# Substitutions in a minibinder against a DUF6881 protein

The target is a DUF6881 domain-containing protein from Xanthomonadaceae.

Target sequence: MKYVKVKWIHDFLDEPIELYSELDDQLWEKRKIEIYADGRRDFASKAQSSGSAKLSICQLPPSAEISLDPQFIVLPLSAKSFEELWSAAVGRVAK

Starting binder sequence: SSSYVEEFYRQFIRPDLVSKKTREAFGPFLELLRGLSLEEVRERLKEILSDPEKREEFKRRLSGVMRPEVLEEFIEEVLQ

Predicted structure:
């Protein structure tokens, strides 16, 4: 599995400002976390989701390709950090 | 609730976060949608996919770059 964090620079209120993805070796998204400017968190996987979040319908671009667009900042993400964010997001909704 | 059209819009139109491979496969259709709002994209996709010949071309171009389970459901959602 590969893990990627993308900060998305924009002024929309209805779009995430941070995207966290768990990807297989072919860059298909297996889990996603979306964070909005107001602090809302949504998540998606094949098994469960919250809010309007859905798994990417296509393969994600390689990180070098994402970085070509200045509205995106690609940052490193560990499996441990992703799992902590995921567990917090899913646990909060389960209540 | 979430929808495939909304996720398509977020990936292809508003942030345009797709690979070069996917962009090239979708190219002619993407150019018809560039710059549109979500509601305009929904209506334009409905026009495109209501034509059986264009619908089959859409399927042919996107097979292998869109999740297989999503492609058919996406088309159904657009045409409802």
């Amino acid at each position: 599995m590969k893990y990627v964090k993308v900060k998305w620079i924009h002024d929309f209120l209805d779009e995430p400002i941070e995207l966290y993805s768990e990807l297989d070796d072919q860059l298909w998204e297996k889990r996603k976390i979306e964070i909005y400017a107001d602090g809302r968190r949504d998540f998606a996987s094949k098994a469960q989701s919250s809010g309007s979040a859905k798994l990417s319908i296509c393969q994600l671009p390689p990180s070098a390709e994402i970085s070509l667009d200045p509205q995106f900042i690609v940052l490193p993400l560990s499996a441990k950090s992703f799992e902590e964010l995921w567990s917090a997001a899913v646990g909060r909704v389960a209540k | 609730s979430s929808s495939y059209v909304e996720e398509f819009y977020r990936q292809f139109i508003r942030p345009d976060l797709v690979s070069k491979k996917t962009r090239e496969a979708f190219g002619p259709f993407l150019e018809l949608l560039r710059g549109l709002s979500l509601e305009e994209v929904r209506e334009r996709l409905k026009e495109i996919l209501s034509d059986p010949e264009k619908r089959e071309e859409f399927k042919r171009r996107l097979s292998g770059v869109m999740r297989p389970e999503v492609l058919e459901e996406f088309i159904e959602e657009v045409l409802q």

All structures and binding effects described here are computed predictions, not laboratory measurements.

## Round 1: F8Y

F8Y is predicted to leave the binder holding the target less tightly. F8, in the binder's first helix, rests against target I57, whereas the tyrosine variant cannot be placed reliably on the target. The added hydroxyl may be hard to accommodate at this hydrophobic contact. F8 stays.

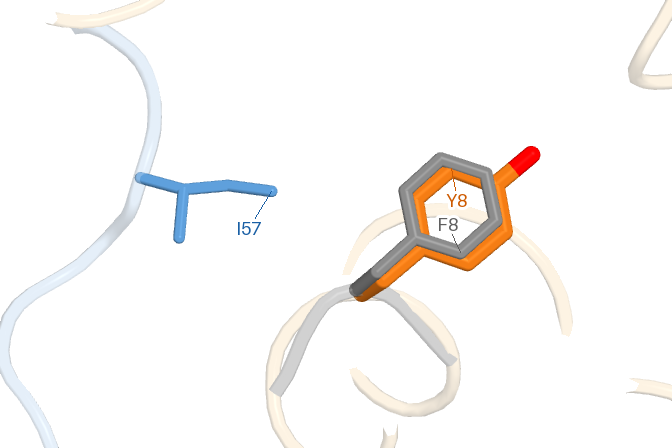
Binder substitution F8Y beside target I57, with the old side chain gray, the new one orange and target residues blue. In every panel, a dashed line is a polar contact in that particular model; a bond that most other predictions lack is treated as absent in the text.

## Round 2: D16R

Relative to the parent sequence, D16R gives a better predicted binder. Neither residue makes a persistent target contact from this loop position, although a positive charge plausibly suits nearby target E15 and E34. Elsewhere, binder S1 and S2 gain backbone hydrogen bonds to target G51, S52 and K54. D16R is carried forward.

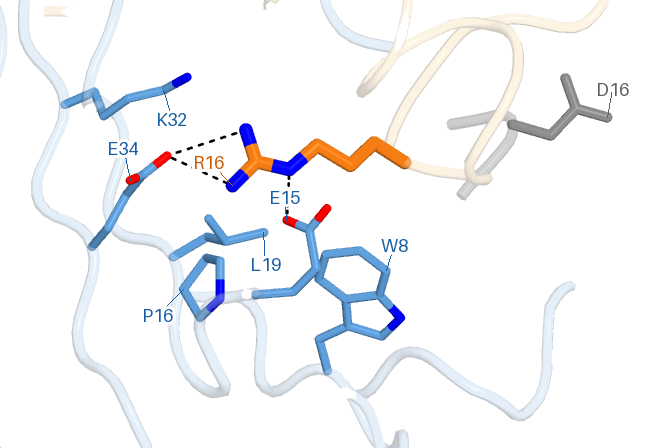
D16R near target W8, E15, K32 and E34, with the old binder overlaid on the new pose.

## Round 3: P15G

Modelled binding under P15G is improved. Both proline and glycine only graze the target near W8. Binder R10 gains a hydrogen bond to target S52 and binder L17 reaches target L60, while some N-terminal hydrogen bonds disappear. Glycine's flexibility may let the loop settle more comfortably, and it joins the parent sequence.

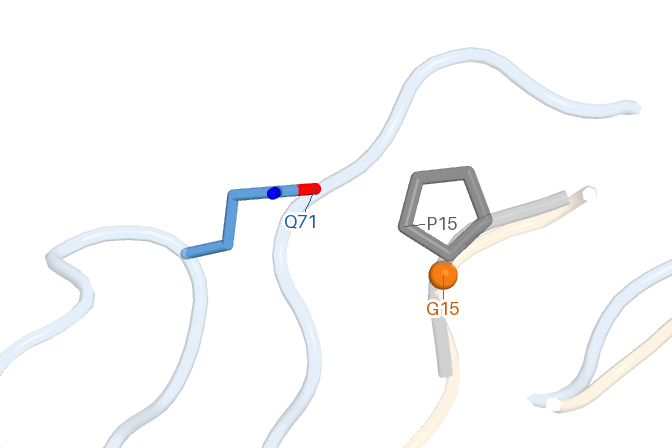
P15G with target Q71.

## Round 4: S2K

The predicted effect of S2K on binding is detrimental. Near the binder's N-terminus, serine lies against target K54 and hydrogen-bonds to the backbone of target A53. Lysine trades these contacts for hydrogen bonds to target S49 and K54. A long, positive side chain may fit poorly beside another lysine. S2 stays.

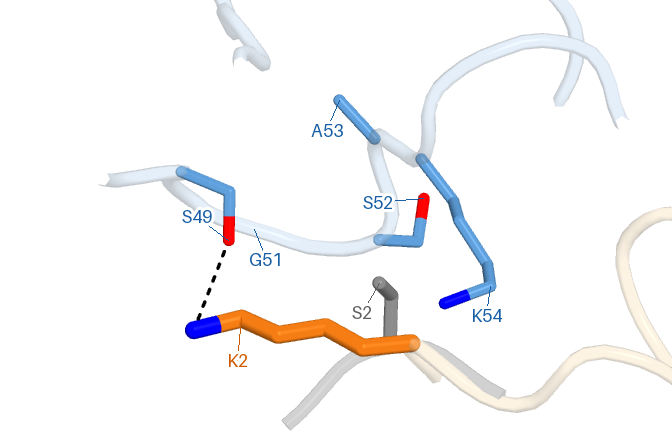
S2K beside target S49, S52, A53 and K54.

## Round 5: S2A and L17F

Following S2A and L17F, the modelled complex shows improved binding. A2 touches target K54 and forms backbone hydrogen bonds with target S52 and K54, while binder S1 pairs with target G51 again. F17 meets the same hydrophobic target residues as leucine (V6, L60, P61, I66 and F72), and its larger ring may fill that pocket better. Both are kept, though their contributions cannot be separated.

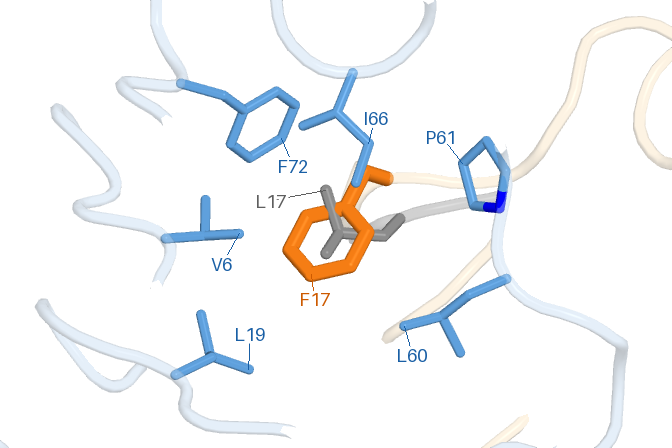
L17F among target V6, L19, L60, P61, I66 and F72.

## Round 6: R16G

R16G probably loosens the binder's grip, according to the prediction. In the current parent sequence, R16 lies against target W8 and P16 and forms salt bridges with target E15 and E34, despite the like charge of target K32 nearby. Glycine offers none of this, and the N-terminal backbone hydrogen bonds also go. R16 is retained.

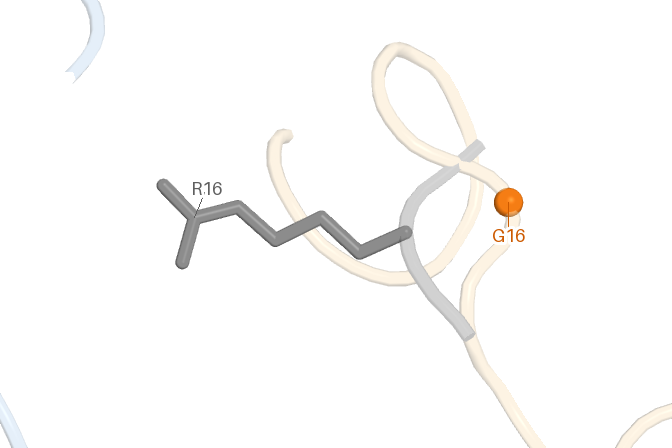
R16G, with the old binder overlaid on the new pose and no target residue close enough to draw.

## Round 7: A2K and F17I

Compared with the parent sequence, A2K with F17I makes a far poorer predicted binder. K2 loses alanine's backbone hydrogen bonds and only skims target A53 and K54. I17 remains in the pocket but no longer reaches target L60. Lysine has already fared poorly at position 2, so isoleucine's share of the loss is uncertain. Neither is kept.

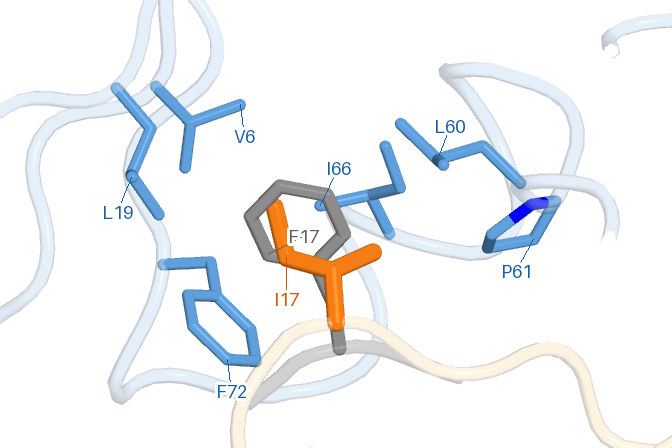
F17I among target V6, L19, L60, P61, I66 and F72.

## Round 8: V18W and R67Y

Predicted binding under V18W and R67Y is impaired. At loop position 18, tryptophan only brushes target P61 and E65, as valine does. Y67, in a later loop, keeps arginine's contact with target W28 and hydrogen-bonds to target K30, but gives up a salt bridge with target D24. That lost charge pair may matter, as may the extra bulk at 18. Both are dropped.

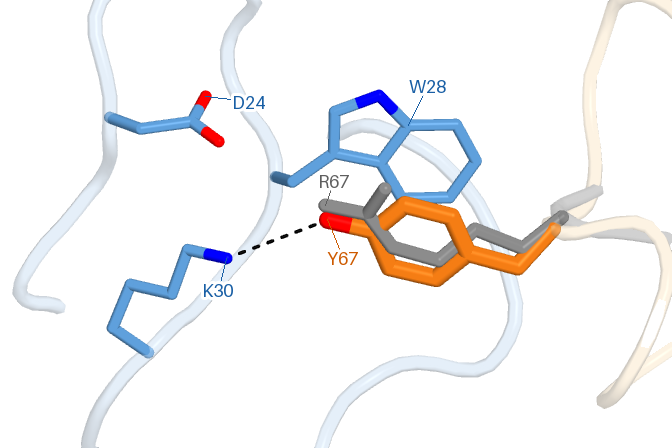
R67Y with target D24, W28 and K30.

## Round 9: R44K

The computed effect of R44K is roughly neutral. Position 44 lies in the binder's third helix, and neither side chain engages the target consistently. Keeping the same charge away from the interface presumably disturbs little. The parent sequence keeps R44.

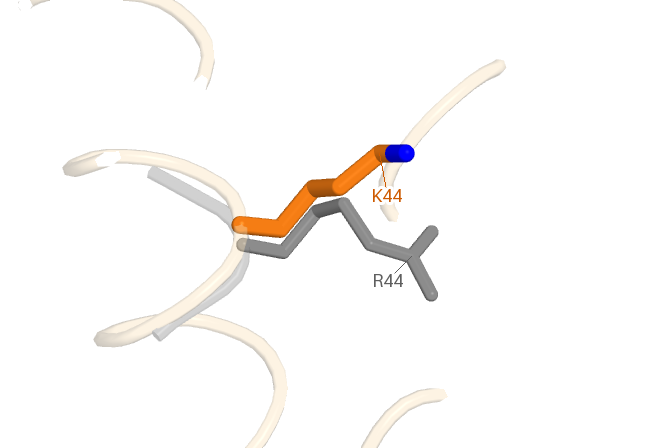
R44K, with no target residue close enough to draw.

## Round 10: K20Y

After K20Y, the complex shows essentially unchanged predicted binding. Position 20, in the binder's second helix, hydrogen-bonds to target E65 through its backbone, which either residue can do. Tyrosine also leans against E65, to no evident benefit. K20 stays.

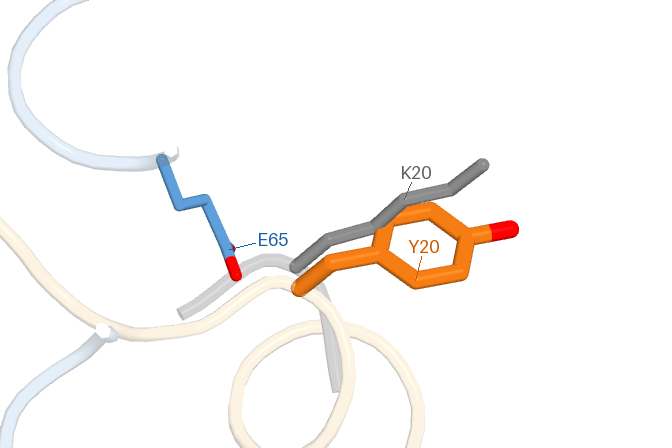
K20Y beside target E65.

## Round 11: R16P

R16P is expected to leave the binder attached far less tightly. Arginine's salt bridges to target E15 and E34 vanish, along with its contacts with target W8 and P16. Proline makes only glancing contact with target D69, Q71 and F72. Its rigid ring may also distort the loop, which could explain a larger loss than with glycine. It is discarded.

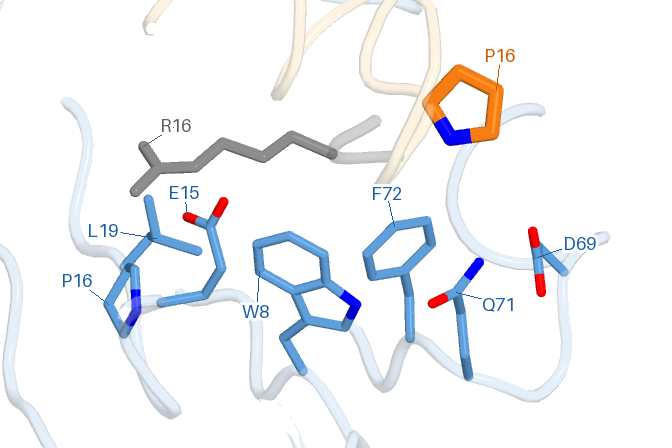
R16P with target W8, E15, P16, D69, Q71 and F72.

## Round 12: F8E and R16P

Against the parent sequence, F8E with R16P yields a much poorer predicted binder. No dependable bound arrangement emerges. Glutamate replaces a ring that covers target I57 with a charge, and proline again removes the salt bridges of binder R16. Since R16P alone is already very costly, the effect of F8E remains unresolved. Neither is adopted.

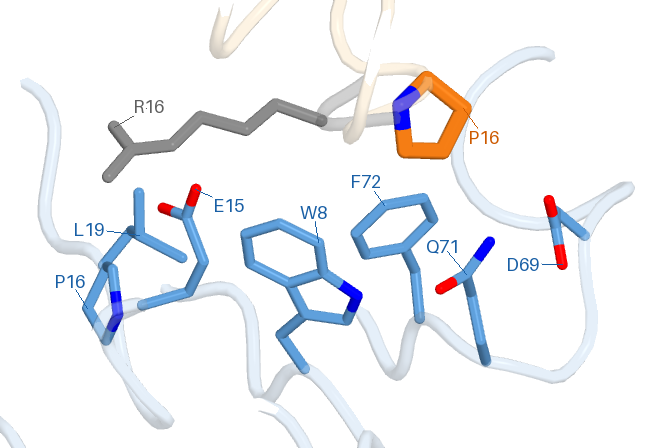
R16P, from the variant also carrying F8E, with target W8, E15, P16 and F72.

## Round 13: F12Y and M66L

Modelled binding with F12Y and M66L is impaired. Binder F12, in the first helix, sits against target C58, which tyrosine only grazes. Binder M66 reaches from its loop to target I57 and C58, but leucine retains just I57. Binder R67 also loses its salt bridge with target D24. Poorer coverage of C58 is a plausible cause, and both substitutions are dropped.

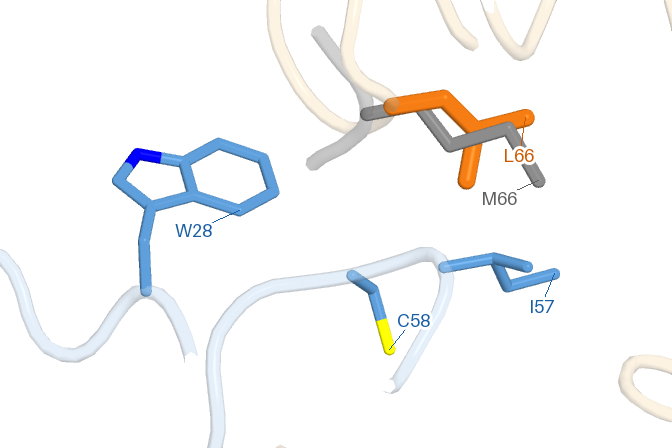
M66L with target W28, I57 and C58.

## Round 14: R10Q, F17K and S19D

The predicted effect of R10Q, F17K and S19D is strongly detrimental. The variant has no trustworthy placement on the target. In the parent sequence, helix residue R10 pairs with target E34 and hydrogen-bonds to target S52, F17 occupies the hydrophobic pocket, and S19 touches target P61. Burying lysine in that pocket is probably costly, but any of the substitutions could contribute. None is kept.

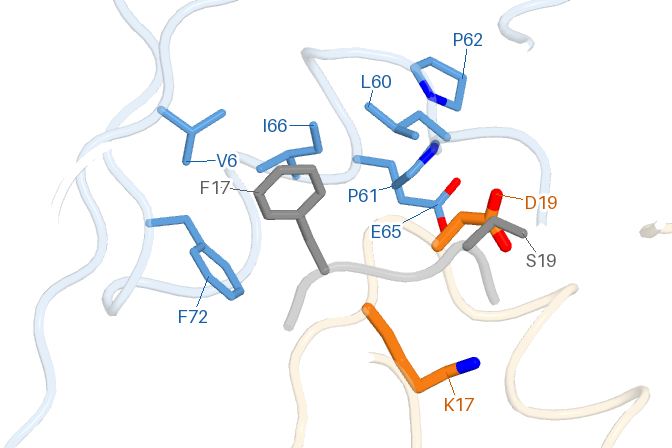
F17K and S19D near target V6, L60, P61, E65, I66 and F72, with the variant overlaid on the earlier design's pose.

## Round 15: R14M, V65L and R67H

Following R14M, V65L and R67H, the modelled complex shows impaired binding. Binder R14, in the first helix, lies against target F12 and forms salt bridges with target D14 and E15, while methionine makes only faint contact. H67 keeps target W28 but loses the bridge to target D24. Binder position 65 stays peripheral with either residue. The missing charge pairs are the likeliest explanation, and the parent sequence stands.

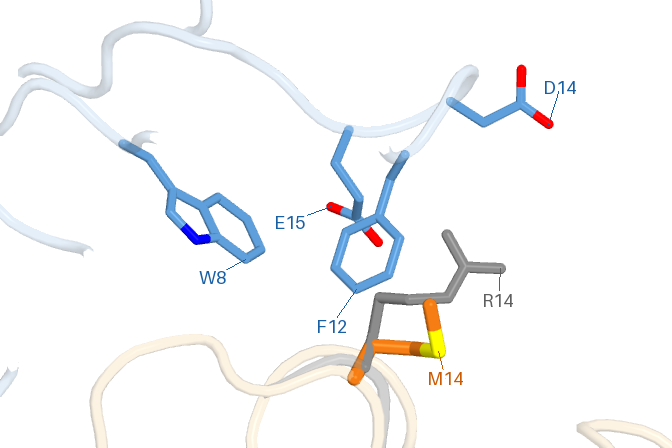
R14M with target W8, F12, D14 and E15.

## Round 16: S19R, L32E and R34E

Together, S19R, L32E and R34E are predicted to tighten binding. Where serine touches only target P61, binder R19 extends along target Q59 and P61 and hydrogen-bonds to the backbone of target L60. Binder positions 32, in the second helix, and 34, in a loop, make no lasting target contact before or after. The arginine's reach is an appealing explanation, but it is not tested alone. All are carried forward.

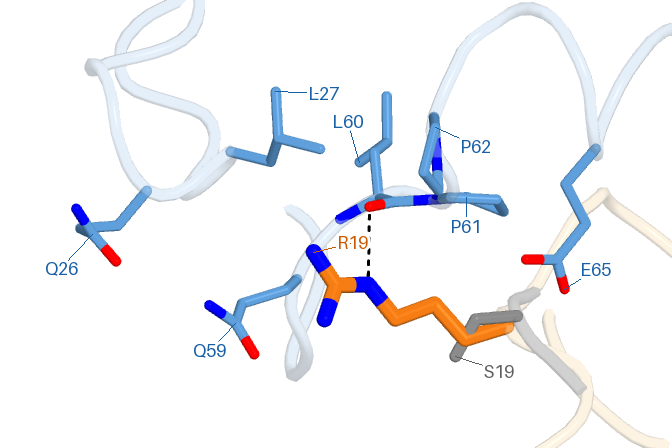
S19R with target Q59, L60, P61, P62 and E65.

## Round 17: Q11E, R14I and F17L

Relative to the parent sequence, Q11E, R14I and F17L make a far poorer predicted binder. In the first helix, E11 keeps glutamine's hydrogen bond to the backbone of target I57 but loses the one to target S56. I14 touches target W8 and F12 without arginine's salt bridges. L17 retains only target I66 and F72 from the pocket, and the N-terminal backbone bonds disappear. These losses probably add up, and the substitutions are discarded.

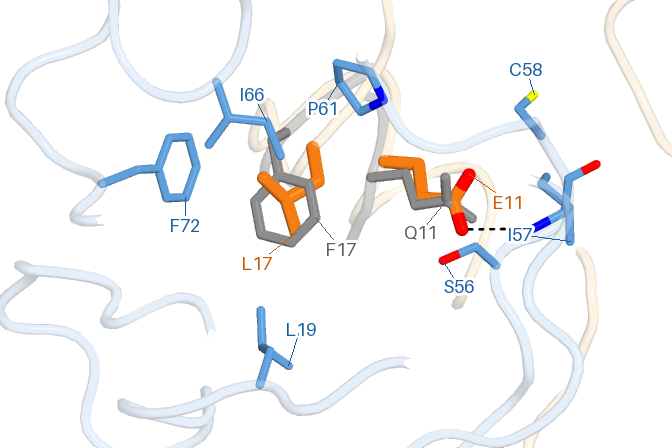
F17L and Q11E with target L19, S56, I57, C58, P61, I66 and F72.

## The final design

The best design comes from round 16 and carries S2A, P15G, D16R, L17F, S19R, L32E and R34E. It is predicted to bind far better than the starting binder, with a confidently modelled interface.

Final binder sequence: SASYVEEFYRQFIRGRFVRKKTREAFGPFLEELEGLSLEEVRERLKEILSDPEKREEFKRRLSGVMRPEVLEEFIEEVLQ

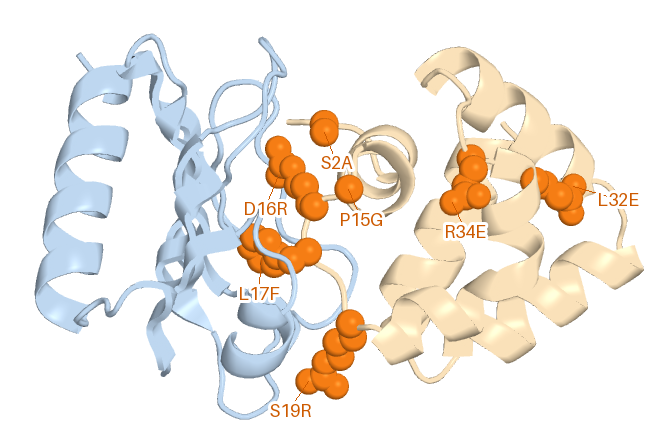
The final complex, with the target pale blue, the binder pale orange and side chains that differ from the start as orange spheres.

## What this target wants from a binder

The predictions favor an interface built on the binder's first helix and the following loop. Target I57 and C58 suit hydrophobic cover from binder Y4, F8, F12, M66 and V70, while the pocket formed by target V6, L19, L60, P61, I66 and F72 appears to suit phenylalanine at 17. Arginines at 14 and 16 complement acidic target D14, E15 and E34, and glycine is preferred to proline between them. Binder E7 pairs with target K32, Q11 hydrogen-bonds to target S56 and I57, and a small residue at 2 accompanies backbone pairing with the target's G51–K54 loop. Arginines at 19 and 67 also appear in the better designs, though neither is tested alone.

The predictions disfavor tyrosine at 8, lysine at 2, and glycine or especially proline at 16. With less certainty, because the evidence comes from combined substitutions, they also argue against a smaller or charged residue at 17, removing the charge at 14, and uncovering target C58.